# Reshaping a minibinder for a viral nucleotide modification associated protein

The target is the nucleotide modification associated domain-containing protein from Prokaryotic dsDNA virus sp.

Target sequence: MKHDHMIELMSDIMTEIMDTHRKGQKEYAMDEDNVFANFERIAEQTGFDKKMILWIYFMKHVDGIASYLRGHQSQREDVRGRLTDAMVYLSILWGMIDSEDMKYPNKSKYYYNRLKGETSNGIRETR

Starting binder sequence: VKEELISILEEVIEASKDDKESKSYKLGSLMYKAANFVDDEEKLKKSKEKIEEFLRGEIDVNI

The predicted pose of the binder on its target:
Amino acid sequence: MKHDHMIELMSDIMTEIMDTHRKGQKEYAMDEDNVFANFERIAEQTGFDKKMILWIYFMKHVDGIASYLRGHQSQREDVRGRLTDAMVYLSILWGMIDSEDMKYPNKSKYYYNRLKGETSNGIRETR
Amino acid sequence: VKEELISILEEVIEASKDDKESKSYKLGSLMYKAANFVDDEEKLKKSKEKIEEFLRGEIDVNI
């Protein structure tokens, strides 16, 4: 696959992530603008942090992806459905981190630079 | 505290394994996975209190 083709594919993947998240929000958050509501409820009930709760749900999709890579074919769904769900959970985790950084914007160099409209070189260039 | 919490959660899971739709099984399984990742003793103490309150019938969960 050529680089330009992969860039175009990434655009399509971003659209799929947004659509999947919107559908999930409509089904589970009827009166709520709070994207974290389910994770916060379970966090309160268990005493664990909401990011840890999200991680446990995310790992279910990782297990499905690992099964695909071992050569097991799912009869129920295409593996890209699990890839999409995993990326949605990672996007929500990013939102949780941002939400906490909003409380103390000077404590996160990444968040502070993004607020000022500066390039986030540390993330892209230190990979 | 972590070892104590994991022991409680293992017992909860074993006692409820025949009904995986039960609140006990769902709560025990979720907390068992989370407890194995957490090293923060204060968080582990809070979580131990929560599962103990549940087992005493003092709280309900929506999981």

Every structure and binding outcome here is a computational prediction, and none comes from an assay.

## Helix 2 and the target's hydrophobic patch

The first mutant carries F37L and K43A. The binder's F37 rests against target M52, W55 and I56, while its K43 grazes target G47 and D49. With these replacements, binding is predicted to weaken sharply. The model finds no reliable placement for the mutant. The starting design may have too little grip elsewhere to give up both side chains, and it remains the running best.

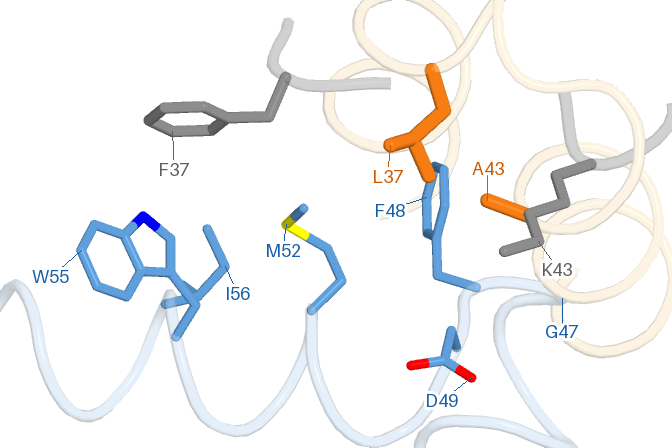
F37L and K43A laid onto the earlier pose near target D49, M52, W55 and I56, with old side chains gray, new ones orange and target residues blue. Here and below, any dashes link polar atoms that lie close in one sampled model; the discussion ignores those that don't recur across predictions.

Next come M31F, K33D and S47A. Binder M31 contacts target T46 and F48, and K33 lies along target I56. Binder S47 touches target F48 and hydrogen-bonds to the target's T46 backbone. The predicted verdict is strongly unfavorable, with no dependable complex. Lysine can contribute hydrophobic contact through its long carbon stem, which aspartate lacks, but any of the replacements could be responsible.

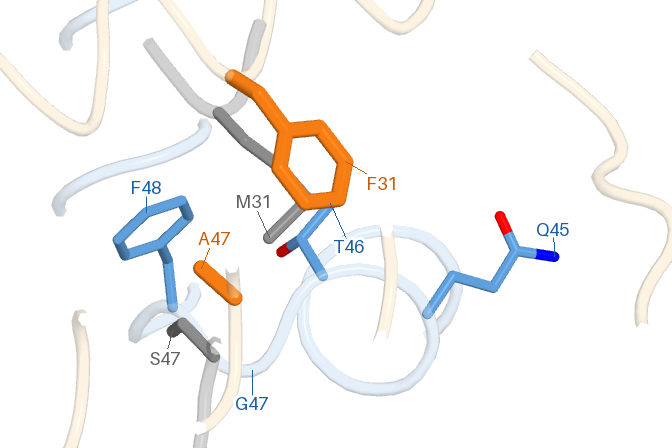
M31F and S47A beside target T46, G47 and F48.

M31F and F37W enlarge two binder residues, the first touching target T46 and F48, the second target M52, W55 and I56. What they produce is much weaker predicted binding. The mutant has no convincing docking position, perhaps because the added rigid bulk keeps helix 2 from seating.

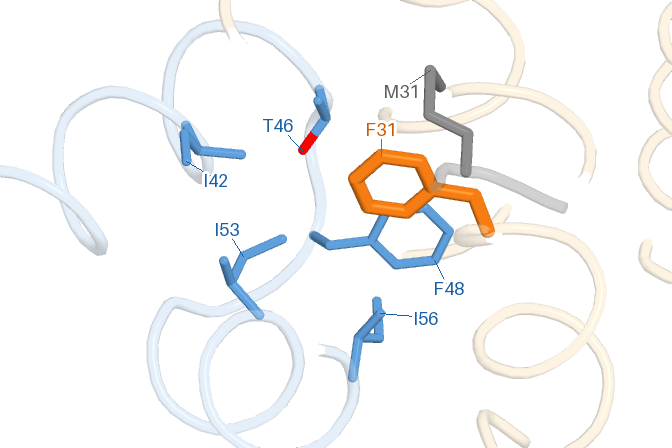
M31F near target T46, F48 and I56.

In the mutant combining L5V, L30D and K33R, the original binder L5 only brushes target F48, whereas L30 and K33 both lean on target I56. I'd call it a heavy loser for predicted binding. No trustworthy pose emerges. L30D is a natural suspect, since a carboxylate pressed against isoleucine loses water without gaining a partner.

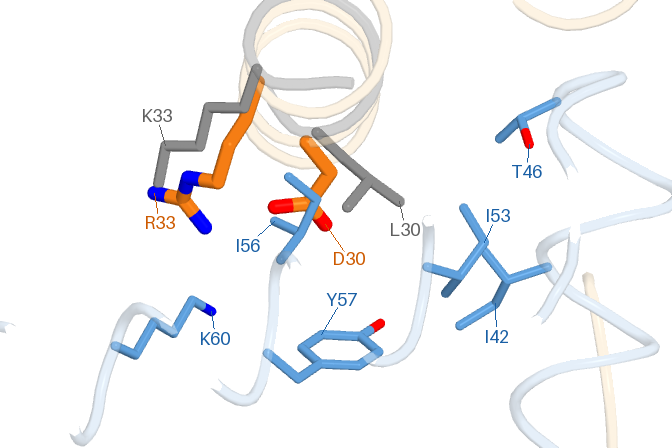
L30D and K33R laid onto the earlier pose near target I56, Y57 and K60.

K33V, A35M and K43Q replace the binder's lysine on target I56, an alanine skimming target F48, and the lysine near target G47 and D49. Their predicted effect on binding is detrimental. Binder V33 still meets target I56, M35 reaches target F48, and Q43 hydrogen-bonds to the target's D49 backbone. Binder F37 and I63 also pick up target M59 and I42, respectively, but K50 loses its hydrogen bond to the target's E44 backbone. That loss may outweigh the gains, so added contacts alone are a poor guide.

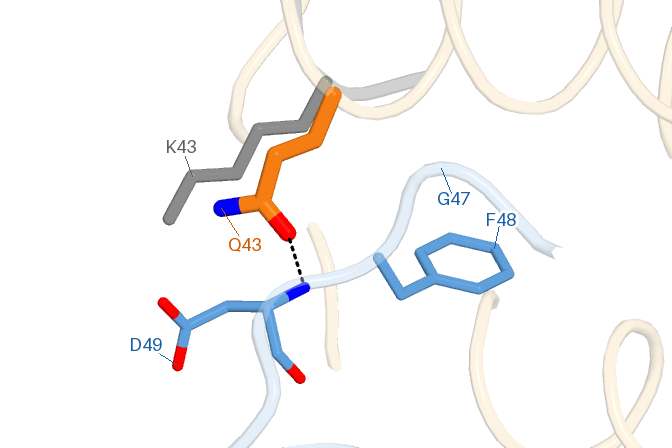
K43Q beside target G47, F48 and D49.

## Around target T46 and F48

Consider V1M, L44Y and N62D. Binder V1 has no lasting target contact, L44 grazes target F48, and the N62 backbone hydrogen-bonds to target R41 and Q45. If these replacements are made, binding is expected to fall steeply. The model cannot place the mutant with confidence, and the old contacts do not explain why, since aspartate could keep the same backbone bonds.

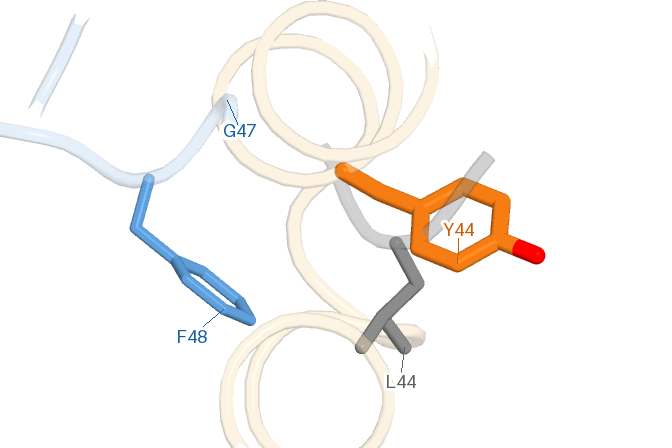
L44Y laid onto the earlier pose beside target G47 and F48.

M31L and K33L put leucine where the binder touches target T46 and F48, and target I56, respectively. The computed verdict on binding is strongly unfavorable, and no clear binding geometry survives. Both new side chains are hydrophobic, which suggests that shape matters here as well as greasiness.

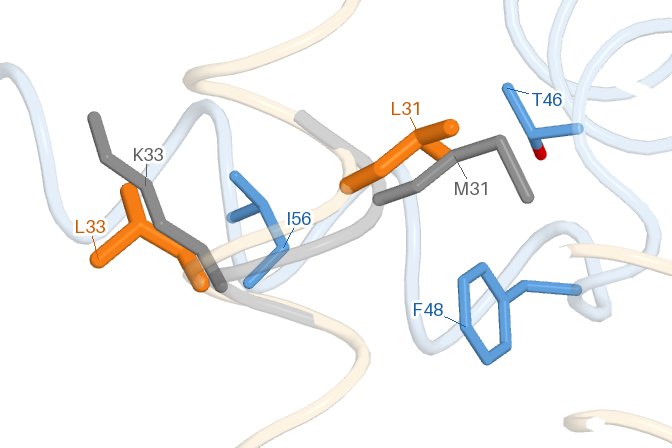
M31L and K33L near target T46, F48 and I56.

The next mutant pairs A35Y with K50I. Binder A35 skims target F48, while K50 lies across target Q45 and T46 and hydrogen-bonds to the target's E44 backbone. What results is far weaker predicted binding, without a credible pose. An isoleucine side chain cannot donate that hydrogen bond, and tyrosine may also be too large for the alanine's space.

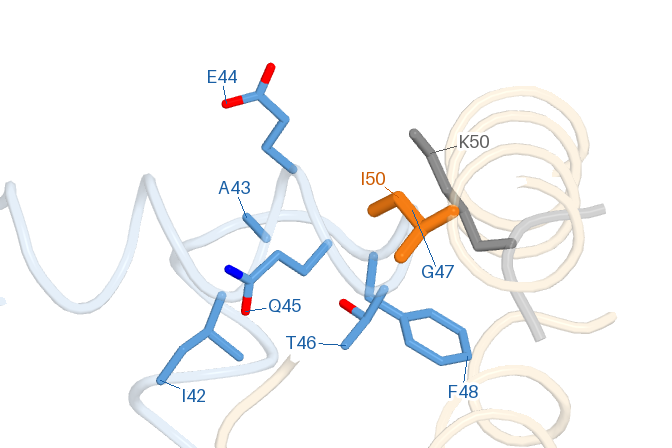
K50I laid onto the earlier pose near target E44, Q45 and T46.

M31K and K46R alter the binder's methionine on target T46 and F48 and a lysine that just reaches target G47. I'd call the pair a major loser for modelled binding. The complex is too uncertain to read. M31K seems the likelier cause, because it brings charge into a largely nonpolar contact, whereas K46R preserves the existing charge.

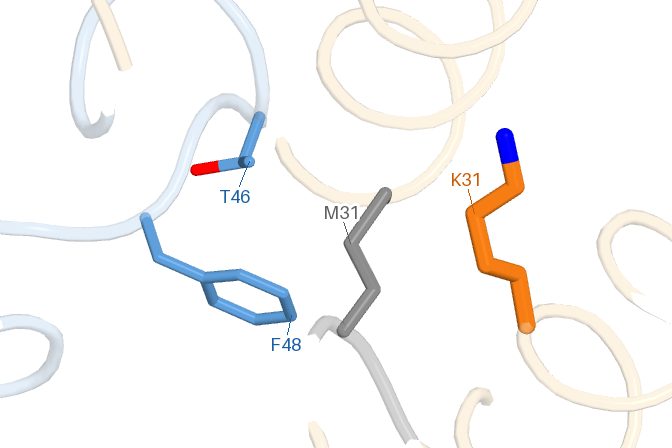
M31K laid onto the earlier pose beside target T46 and F48.

M31K returns with L44F and S47A. All three original binder residues touch target F48, L44 only lightly, and M31 and S47 also engage target T46. The predicted effect on binding is severely detrimental, with no reliable arrangement of the chains. Sharing M31K with the previous mutant strengthens the suspicion against it, although it is never tested alone.

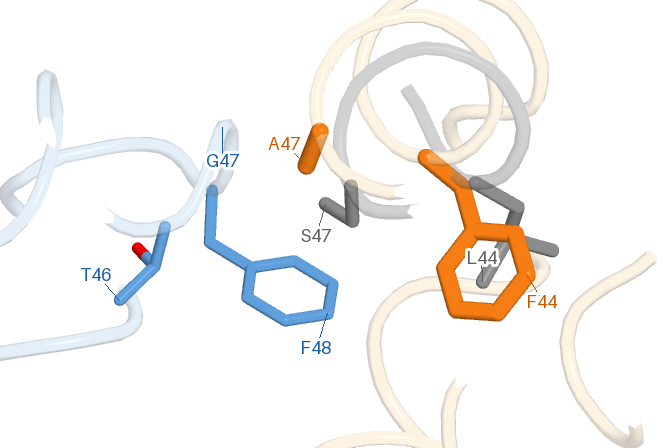
S47A and L44F laid onto the earlier pose near target T46, G47 and F48.

A34G and A35P replace neighboring alanines in binder helix 2, the first seated on target F48 and the second grazing it. If both are introduced, predicted binding drops drastically. No well-defined pose remains. Glycine loosens helices and proline interrupts their backbone hydrogen bonding, so the binding helix itself may be distorted.

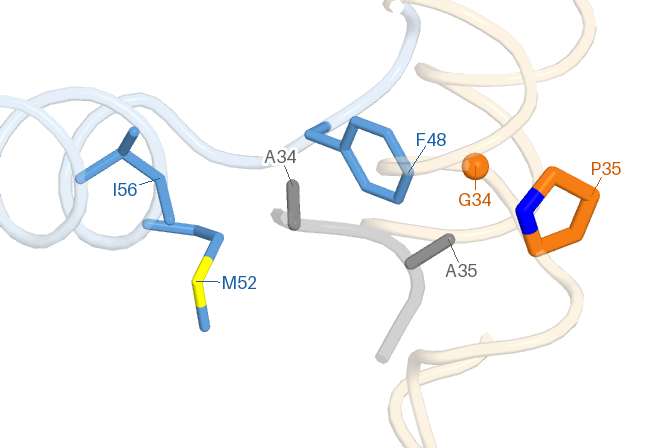
A34G and A35P laid onto the earlier pose near target F48, M52 and I56.

M31F and K33D now appear without S47A, again altering the binder's contacts with target T46, F48 and I56. The predicted binding verdict is strongly unfavorable, and the placement is again unreliable. This pair therefore suffices for the earlier collapse, perhaps through crowding at 31, negative charge at 33, or both. The starting design is still the running best.

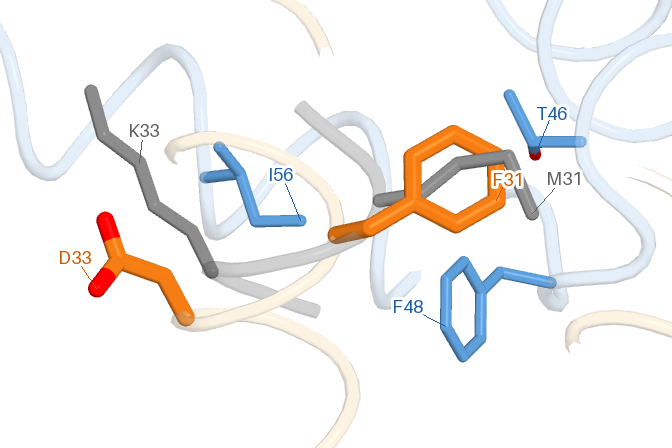
M31F and K33D beside target T46, F48 and I56.

## Helix 3 and the adjoining loops

The next mutant combines K46R, S47A and I63V. Binder K46 grazes target G47, S47 touches target F48 and hydrogen-bonds to the target's T46 backbone, and I63 has no persistent contact. What these produce is tighter predicted binding, and all three enter the running best.

Binder R46 now lies against target G47, A47 keeps the contact with target F48, and V63 finds target I42. Elsewhere, binder A34 reaches target I56 and K43 forms a salt bridge with target D49. A closer overall fit plausibly repays the lost serine hydrogen bond, though no single replacement can claim the credit.

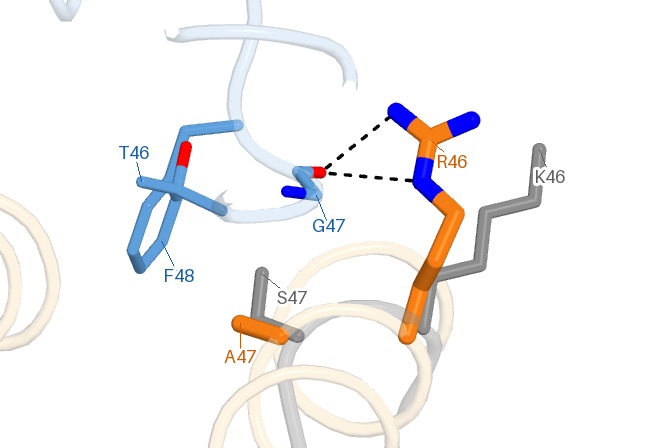
S47A and K46R beside target T46, G47 and F48.

On this new background come V38S and E53M. The binder's loop residue V38 sits against target F48 and M52, while E53 makes no steady contact with the target. I'd call the pair a winner for predicted binding, and both join the running best.

Binder S38 only brushes target F48 and M52, and M53 stays clear of the interface. Binder L44 closes onto target F48, while F37 lets go of target I56. A smaller residue at 38 may let helix 3 settle closer, but an indirect contribution from E53M is also possible.

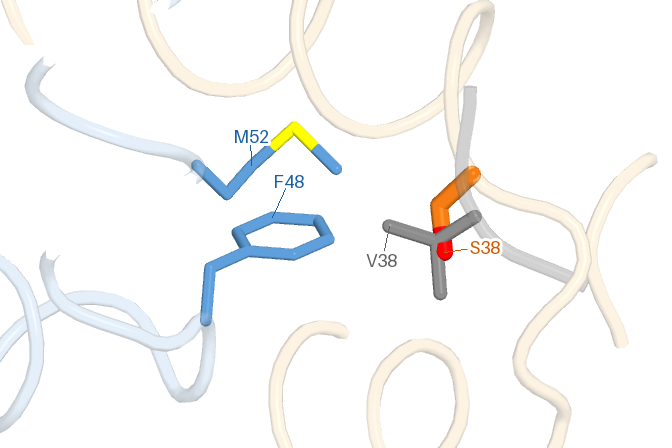
V38S beside target F48 and M52.

S38V and A47S restore two original binder residues, replacing the serine that skims target F48 and M52 and the alanine on target F48. The predicted effect on binding is detrimental, so neither is kept. Binder V38 regains its contacts and S47 hydrogen-bonds to the target's T46 and G47 backbone, yet binder L44 loses target F48. At least one of S38 and A47 therefore seems useful, perhaps by allowing a snugger fit around that ring.

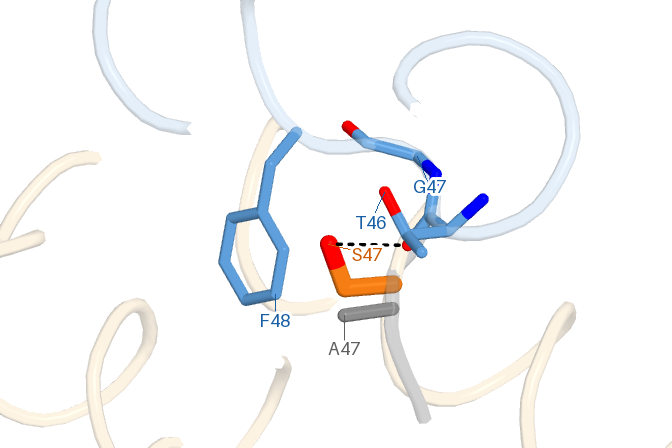
A47S beside target T46, G47 and F48.

## The binder surface facing target F48 and M52

S24A changes a binder residue with no regular target contact, and M31I changes the methionine on target T46 and F48. If both are introduced, predicted binding stays about the same, and the running best is unchanged. Binder A24 remains off the interface, and I31 keeps target T46 but loses F48. New contacts from binder L30 to target T46 and binder K43 to target F48 may compensate. Position 31 thus has some latitude, at least in this background.

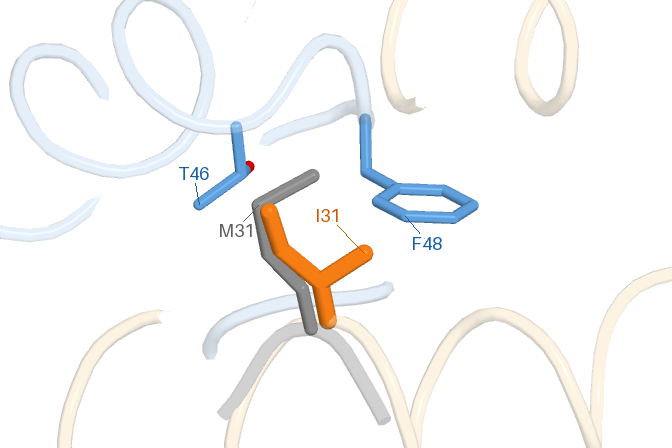
M31I beside target T46 and F48.

F37L and K43A are now tried on the running best, where binder F37 touches target M52 and W55, and K43 makes a salt bridge with target D49. The predicted binding verdict is favorable, and both replacements are carried forward. Binder L37 holds only target M52, and A43 grazes target G47 and F48.

These thinner contacts do not explain the gain. The same pair is very damaging in the starting design, so the intervening replacements may supply enough support for smaller side chains to fit well. A replacement's value depends on its background.

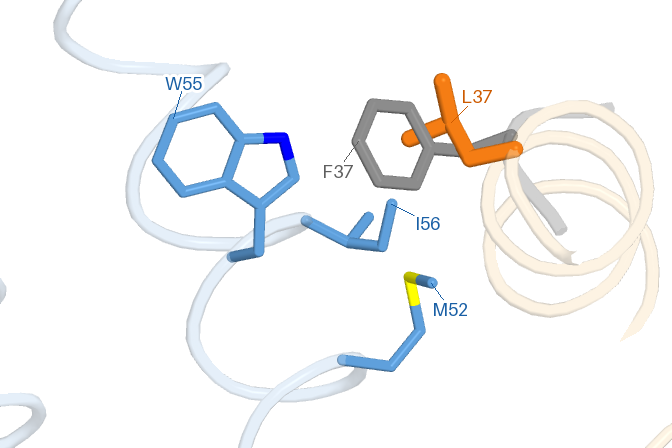
F37L near target M52, W55 and I56.

Next are A34H, V61F and V63I. Binder A34 nestles among target F48, M52 and I56, while V61 and V63 touch target Q45 and I42, respectively. What they produce is much weaker predicted binding, and the mutant is set aside. The model offers no dependable pose. Every replacement adds bulk, and histidine looks especially hard to accommodate in an alanine-sized hydrophobic space.

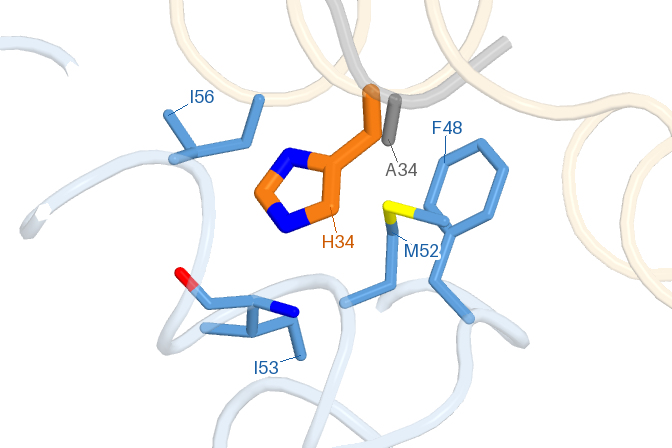
A34H among target F48, M52, I53 and I56.

L44F and D60H replace the binder's leucine on target F48 and an aspartate brushing target Q45. I'd call them neutral for predicted binding, so neither is adopted. Binder F44 and H60 keep the same partners. Binder A43 gains target F48 and N62 leans on target R41, but A34 loses target M52, so the shifts may simply cancel.

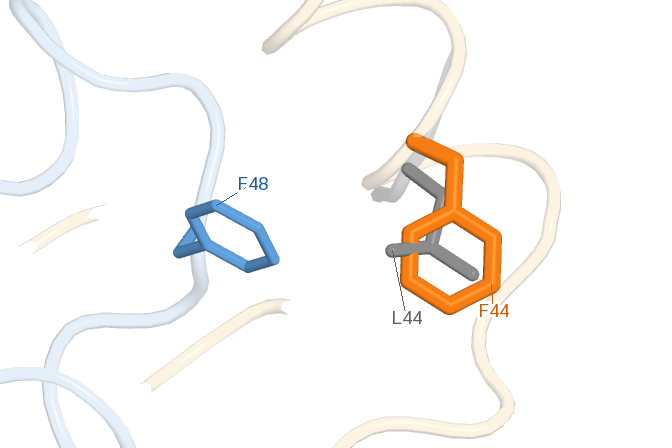
L44F beside target F48.

## What the target wants from a binder

The best design overall carries F37L, V38S, K43A, K46R, S47A, E53M and I63V. It is predicted to bind far better than the start, with a confidently modelled interface.

Final binder sequence: VKEELISILEEVIEASKDDKESKSYKLGSLMYKAANLSDDEEALKRAKEKIEMFLRGEIDVNV

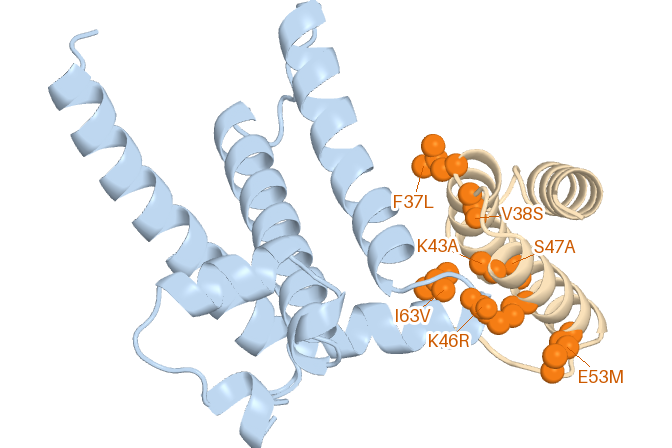
The whole final complex, with the target pale blue, the binder pale orange and side chains that differ from the start as orange spheres.

The predictions favor a close, mostly nonpolar fit around target F48, supplied by binder M31, A34, L44 and A47. Keep 34 and 47 small and 31 hydrophobic. Isoleucine at 31 and phenylalanine at 44 can be tolerated, without a predicted gain. Binder L30 and the carbon stem of K33 cover target I56, and L37 covers target M52. Serine at 38 is favored alongside A47, while L37 and A43 help together only after the earlier replacements.

At the polar edge, the predictions favor long, positive side chains. Binder R46 hydrogen-bonds to the target's G47 backbone, and K50 engages target E44 through both a backbone hydrogen bond and a salt bridge. In the binder's tail, compact V61 and V63 meet target Q45 and I42, while the N62 backbone bonds to target R41 and Q45.

They argue against aspartate at binder 30 or 33, lysine or phenylalanine at 31, bulk at 34 or 35, helix breakers in helix 2, and removing K50. These warnings all come from combined replacements, so each identifies a suspect rather than a proven cause.